Designing a minibinder against a Lentzea anti-sigma factor antagonist

An arginine projects from a helix of the target, an anti-sigma factor antagonist from Lentzea, placing a positive charge beside a nonpolar patch of proline and valine. Elsewhere the site offers a phenylalanine, a serine and threonine pair, and an acidic loop.

Target sequence: MRMSEHVPDVPDSVTATEVDGVPVVRVTGEVDEHTVEPIRSALTAQFDRHSPAIVLDLCATTFFGSTGLSVLVESQQRAENQDVVFAVVAPQRAVLRPMAVTGVDRVVHVHQTLPDALAAVRIQLVS

Starting binder, 76 residues: MSLVEEILELAERKFGRYGEFEGLFIALLRRYGEEDGFDVEKFNREVERRVSEAESMKELQDALFDVIEEARERRQ

The two are predicted to dock like this:
Amino acid sequence: MRMSEHVPDVPDSVTATEVDGVPVVRVTGEVDEHTVEPIRSALTAQFDRHSPAIVLDLCATTFFGSTGLSVLVESQQRAENQDVVFAVVAPQRAVLRPMAVTGVDRVVHVHQTLPDALAAVRIQLVS
Amino acid sequence: MSLVEEILELAERKFGRYGEFEGLFIALLRRYGEEDGFDVEKFNREVERRVSEAESMKELQDALFDVIEEARERRQ
């Protein structure tokens, strides 16, 4: 009795898939207190599976405020506790600016593209 | 004291639930408010003006960051 499927084709803000063996959680739209719980749930599911790496893809995110920043910090902390490589994809100012002004970019590694994040993840897994 | 509370009340009246703004405003005050040369009173008054002018949460967030970045560009 296992709920194993994770690729729902939802028209809203959060999907989970796998690219080259690495779990990728993709968020579309706004990240705020009204939209955050599905994101936390998707990330928690990946951490609960003890994946060696997780990528959070924010390329299609249009607003990123204090709630989103908290998710990044929480996820990085959990990743460190579980020895999981956690990487974030965000090329856009809507995500990069909040991270930079608050200093979260010093704690969480952000990459411009998914291929860049995947490459960095693979390097860290060889560590 | 009360200027921070007045700013938060203004944001609440203008935008309703303002948790994203409150979280950022308090976080920025905590991060920068005790740095030498940071004028908290001037920062708070500029933020109050920007809350009055903003027409959306995105504009308000951008304004917070603008005010911090401008303050940081001054020599400490």

All structures and outcomes here are computed by a structural model, so they are plausible predictions that no measurement has confirmed.

The starting binder meets the target mainly through two helices. On helix 2, Glu20 hydrogen bonds to target Glu33, Ser66 and Thr67. On helix 4, Asp62, Asp66 and Glu69 form salt bridges with that arginine, target Arg97, while Phe65 covers the neighboring patch. Each variant is made from the parent sequence, meaning the best binder so far.

The first variant changes Gly19 to Lys and Gly23 to Met, and is expected to bind about as well as the parent sequence. Both glycines lie on helix 2 and only graze the target. Lys19 now rests against target Glu33 and hydrogen bonds to it through its own backbone, while Met23 reaches target Ser66. Added contact need not improve predicted binding, and the parent sequence stays unchanged.

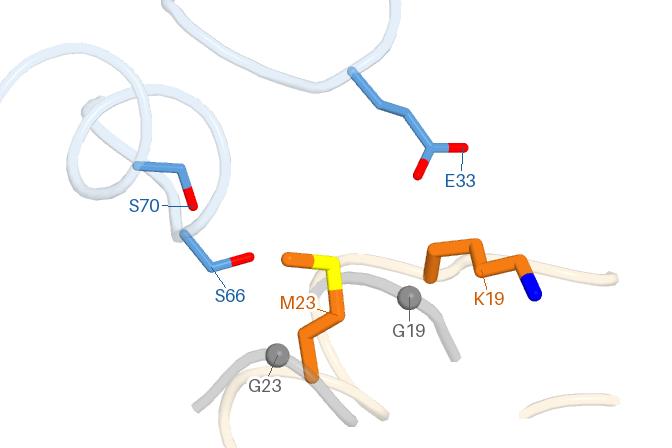
Gly19 to Lys and Gly23 to Met, with old side chains in gray, new ones in orange, and target Glu33, Ser66 and Ser70 in blue. These views use one predicted model apiece and draw its polar contacts as dashes; the text counts only contacts that most of the models share.

With Glu20 to Gln and Phe65 to Trp, the design is expected to be a much weaker binder. Glu20 hydrogen bonds to target backbone and hydroxyl groups, and Phe65 lies against target Arg97, Pro98 and Val101. The variant cannot be placed reliably, so its contacts are unknown. An amide may be a poorer acceptor than the carboxylate, or tryptophan may be too bulky. Neither edit is kept.

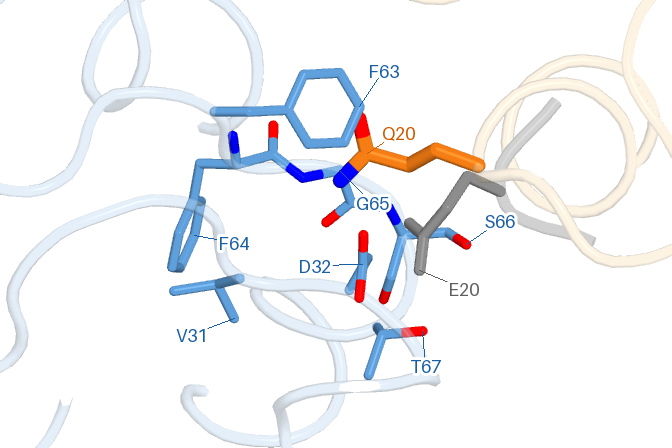
Glu20 to Gln, overlaid on the parent pose near target Asp32, Ser66 and Thr67.

Changing Tyr32 to Met and Asp62 to Glu gives what is expected to be a far weaker binder. In the parent sequence, Tyr32 on helix 2 hydrogen bonds to the backbone of target Val101, and Asp62 pairs with target Arg97. Glutamate preserves the charge, whereas methionine has no hydroxyl, making position 32 the likelier cause. Without a dependable pose, that remains an inference.

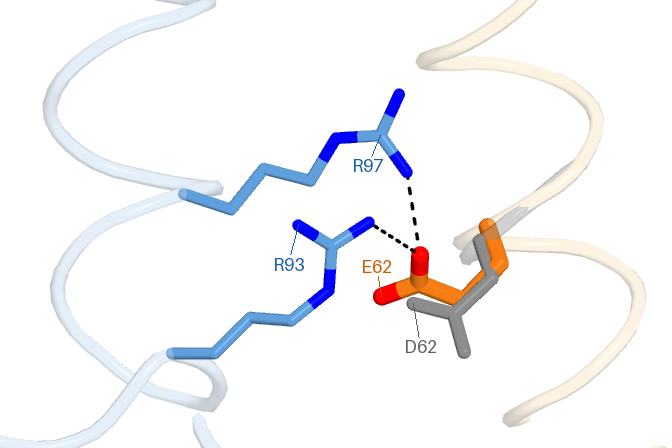
Asp62 to Glu beside target Arg93 and Arg97.

Next come Arg31 to Leu and Asp62 to Asn, and a much weaker binder is expected. Arg31, on helix 2, leans on target Thr102 close to the positive charge of target Arg106. Leucine would remove that repulsion, but asparagine gives up the salt bridge to target Arg97. The model settles on no clear arrangement, and either edit could be responsible.

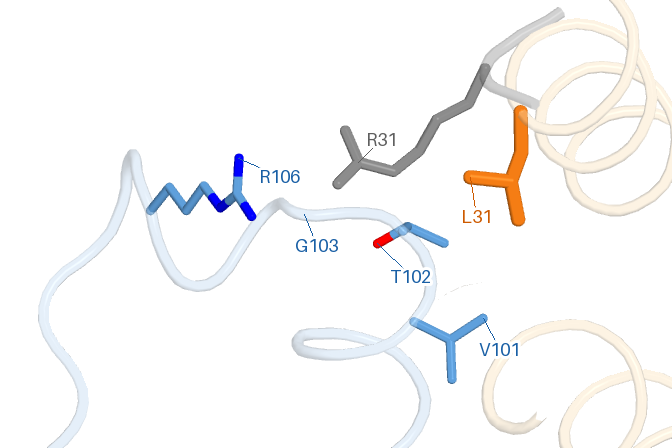
Arg31 to Leu, overlaid on the parent pose near target Thr102 and Arg106.

The variant combining Gly19 to Lys with Glu20 to Asp is expected to be a stronger binder. Lys19 again meets target Glu33, and binder Lys58 gains contact with target Phe63. Asp20 loses its side-chain bond to the target's Ser66 hydroxyl but holds the backbone of target Glu33, Ser66 and Thr67, despite the acids nearby. The shorter side chain may let helix 2 sit more snugly, although neither edit is tested alone. Both enter the parent sequence.

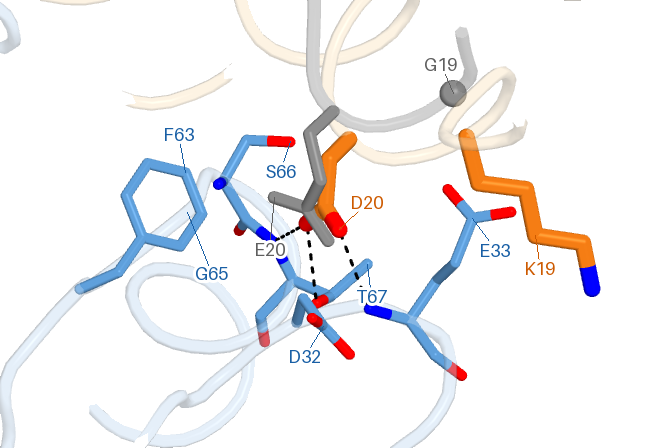
Glu20 to Asp and Gly19 to Lys among target Asp32, Glu33, Ser66 and Thr67.

Asp20 to Asn, together with Leu24 to Ser, is expected to make a far weaker binder. No trustworthy pose emerges. Asparagine keeps the shape of Asp20 without its charge, and both variants with an amide here fare badly, suggesting that the target's backbone groups prefer a carboxylate. However, Leu24, which only brushes target Ser66 and Thr102, could also matter by supporting helix 2.

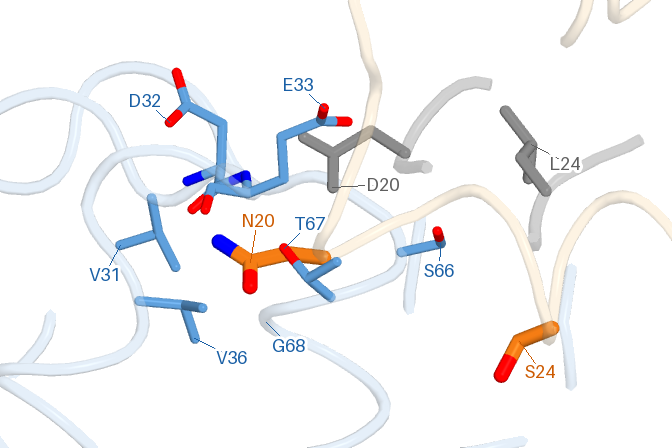
Asp20 to Asn and Leu24 to Ser, overlaid on the parent pose near target Glu33, Ser66 and Thr67.

After Glu35 to Leu and Gln61 to Met, the design is expected to be a much weaker binder. Position 35 is in a loop and makes no lasting target contact with either side chain. On helix 4, Met61 still touches target Phe63 but lacks the glutamine's hydrogen bond to the backbone of target Phe64. Binder Asp20 also loses some contact with target Glu33, and binder Lys58 leaves target Phe63. Which edit causes the decline is unresolved.

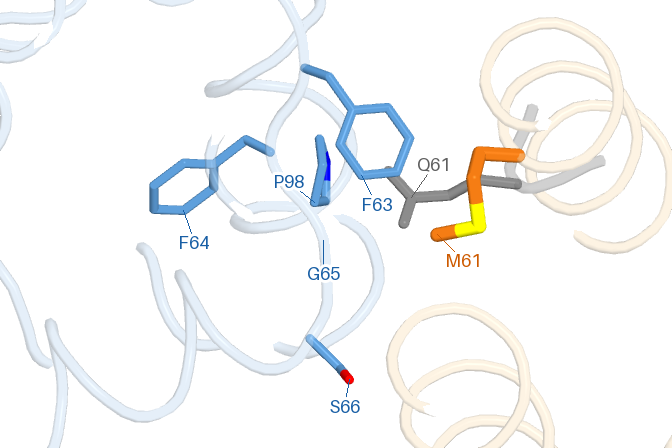
Gln61 to Met beside target Phe63 and Phe64.

Pairing Arg17 to Lys with Asp66 to Trp is expected to yield a far weaker binder. Arg17 reaches from a loop to touch target His34 and form a salt bridge with target Asp32. Lysine keeps that charge, but tryptophan replaces an acidic partner of target Arg97 with a large neutral ring. The latter seems more disruptive, though the pose is too uncertain to tell.

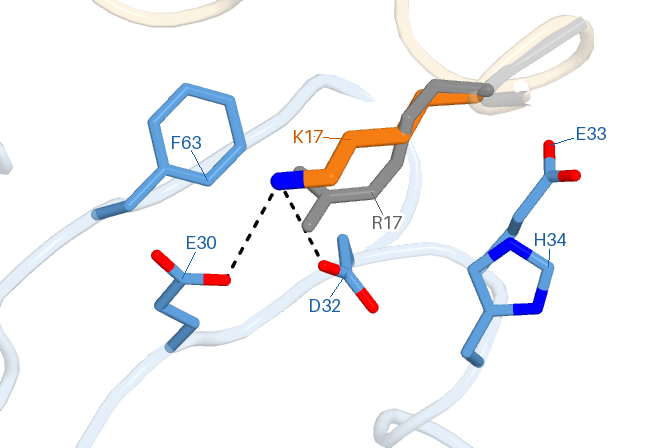
Arg17 to Lys near target Asp32 and His34.

For Gln61 to Ile with Phe65 to Ile, expected binding is essentially unchanged. Ile61 contacts target Phe63, and Ile65 covers the same patch as the phenylalanine. The bond to target Phe64 disappears, as does the salt bridge from binder Arg17 to target Asp32. Meanwhile, binder Tyr18 gains a hydrogen bond to that aspartate, and binder Leu28 meets target Val101. Neither the glutamine nor the aromatic ring seems indispensable, but the parent sequence is retained.

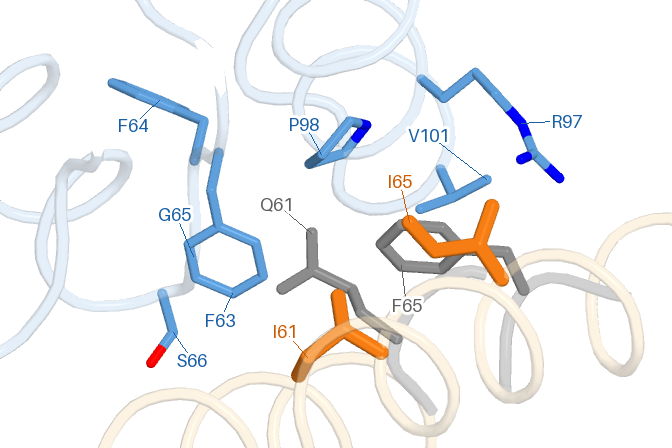
Phe65 to Ile and Gln61 to Ile beside target Phe63, Arg97, Pro98 and Val101.

With Lys58 to Arg and Asp62 to Glu, a stronger binder is expected. On helix 4, Lys58 only rests on target Phe63, whereas Arg58 adds a salt bridge to target Glu30 and a hydrogen bond to the backbone of target Thr62. Glu62 pairs with target Arg93 as well as Arg97. Both edits preserve charge while extending reach, which plausibly helps, and both join the parent sequence.

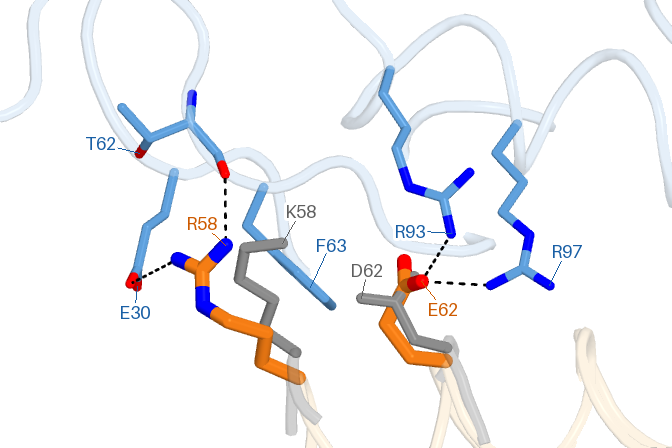
Lys58 to Arg and Asp62 to Glu with target Glu30, Thr62, Phe63, Arg93 and Arg97.

Changing Gln61 to Met and Phe65 to Met is expected to give a stronger binder. Met61 lies against target Phe63 without the glutamine's hydrogen bond, and Met65 keeps target Arg97 and Pro98 but leaves Val101, which binder Leu28 now covers. Binder Tyr18 engages target Asp32, while the bonds to target Thr62 and Arg93 lapse. Flexible nonpolar side chains may let the helices settle better. Since Met61 also appears in a much poorer variant, its value may depend on context. Both methionines are carried forward.

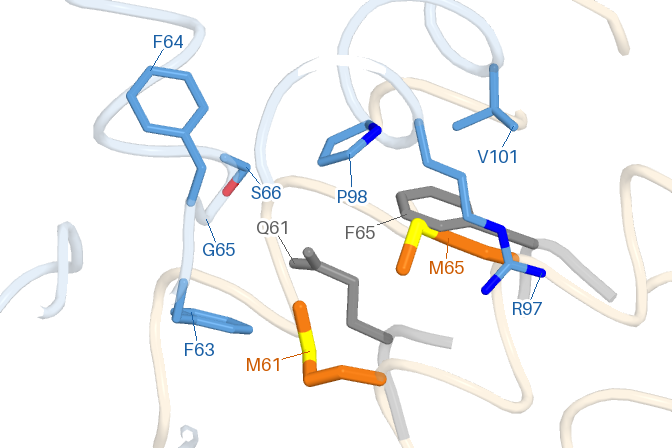
Phe65 to Met and Gln61 to Met beside target Phe63, Arg97, Pro98 and Val101.

The variant with Arg50 to Lys and Met57 to Thr is expected to be a much weaker binder. Position 50, on helix 3, has no persistent target contact either way. Met57, on helix 4, nestles against target Met1 and Met3, and the short, polar threonine loses both. Binder Tyr18 also lets go of target Asp32. The lost nonpolar contact is the likeliest explanation.

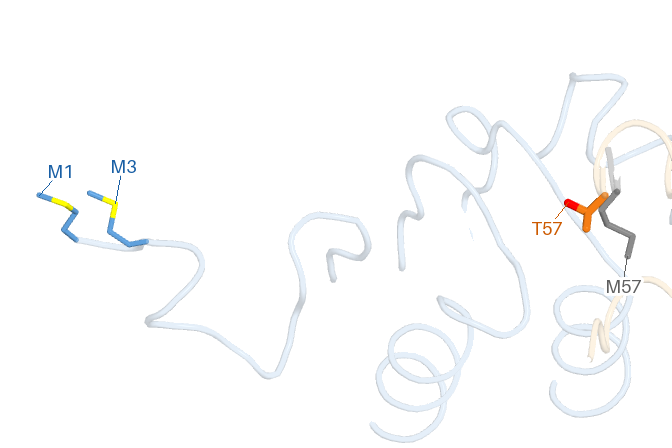
Met57 to Thr near target Met1 and Met3.

Glu9 to Ala plus Leu60 to Arg is expected to produce a far weaker binder. Neither Glu9 on helix 1 nor Leu60 on helix 4 consistently touches the target, and the variant has no reliable pose, so contacts do not explain the result. A charge replacing leucine might disturb the binder's own fold.

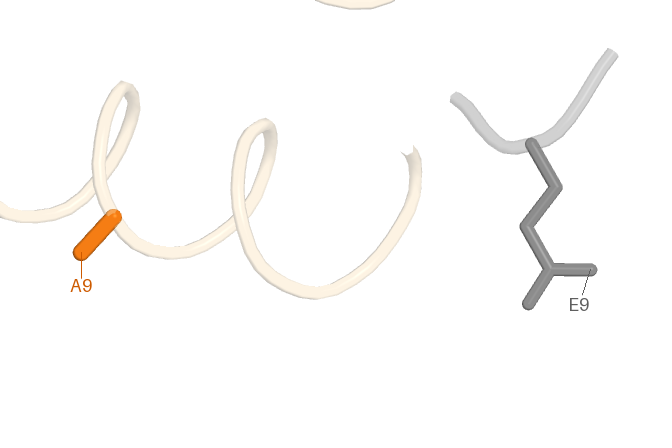
Glu9 to Ala, overlaid on the parent pose, with no target residue close enough to draw.

After Glu62 to Arg and Asp66 to Thr, a much weaker binder is expected. Both acids pair with target Arg97 in the parent sequence, and the edits reverse one charge and remove the other. The model cannot place this variant with confidence, but lost attraction and new repulsion are a reasonable inference.

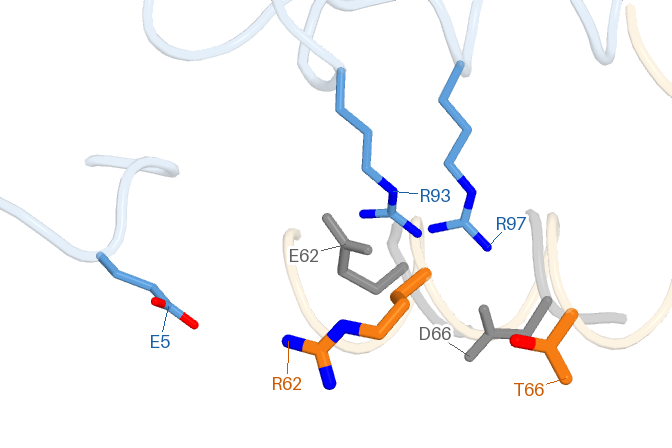
Glu62 to Arg and Asp66 to Thr, overlaid on the parent pose near target Arg93 and Arg97.

Combining Glu9 to Ala with Gly23 to Met is expected to make a far weaker binder. Ala9 stays out of the interface, while Met23 presses on target Ser66 and Thr67, where glycine hardly reaches. The contacts offer no clear cause. Met23 is tolerated in the first variant and both Ala9 variants fare badly, so Glu9 may matter within the binder, or methionine may fit this parent less well.

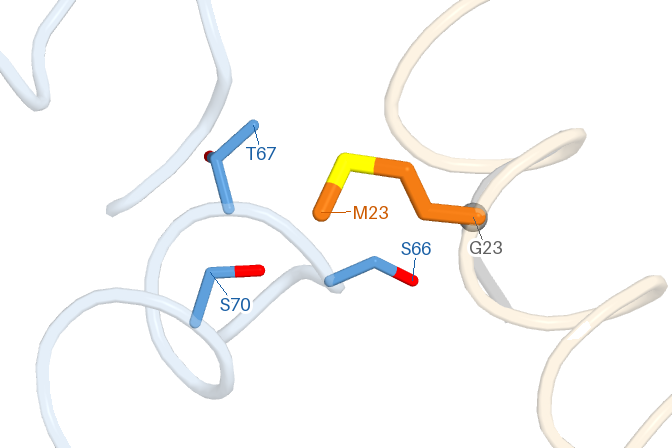
Gly23 to Met beside target Ser66, Thr67 and Ser70.

With Lys14 to Leu and Ala27 to Met, the design is expected to be a much weaker binder. Position 14, on helix 1, makes no regular target contact. On helix 2, Ala27 just skims target Thr102, whereas Met27 meets target Ser66, Leu69 and Thr102. Binder Tyr18 loses target Asp32, hinting that the extra bulk shifts the binder, though Leu14 could contribute.

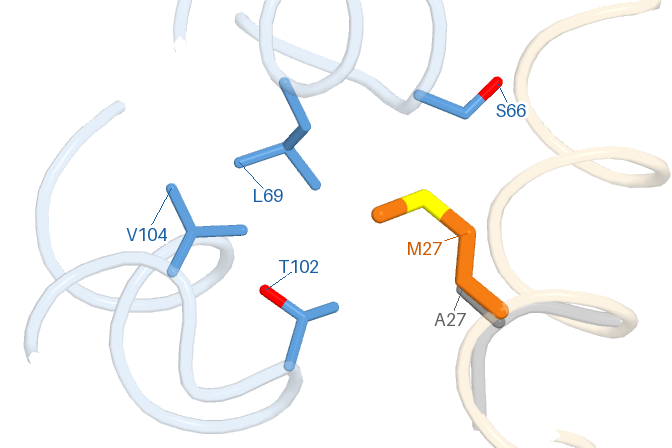
Ala27 to Met among target Ser66, Leu69, Thr102 and Val104.

The best design overall carries Lys19, Asp20, Arg58, Met61, Glu62 and Met65, and is expected to be a far stronger binder than the starting sequence. Its interface is confidently predicted, although in this final model Arg58 pairs with target Glu5 instead of Glu30.

Final binder: MSLVEEILELAERKFGRYKDFEGLFIALLRRYGEEDGFDVEKFNREVERRVSEAESMRELMEALMDVIEEARERRQ

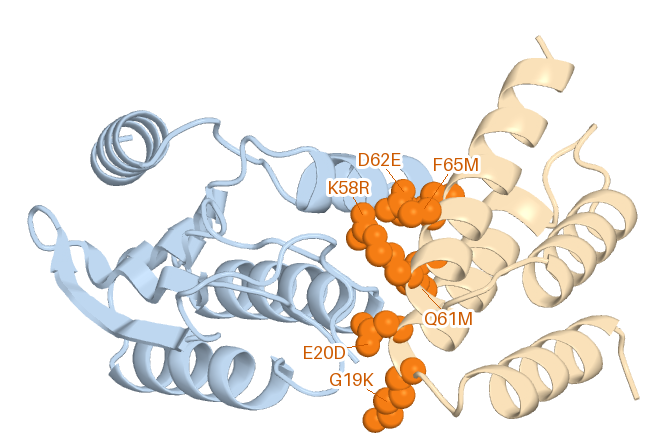
The final complex, with the target in pale blue, the binder in pale orange, and side chains that differ from the start as orange spheres.

Against this target, the predictions favor acids at binder positions 62, 66 and 69 around target Arg97, and a short carboxylate at position 20 facing the backbone of target Glu33, Ser66 and Thr67. They favor methionines at binder positions 57, 61 and 65, against the target's N-terminal methionines, Phe63 and Pro98 respectively. Binder Tyr18 and Lys19 meet the acidic loop, Arg58 finds a target glutamate, and Leu28, Tyr32 and Ile68 surround target Val101. Because edits come in pairs, individual preferences remain inferences. The predictions argue against neutralizing or reversing the interface acids, losing Tyr32 or Met57, adding bulk at positions 23 and 27, and assuming that residues outside the interface are free to change.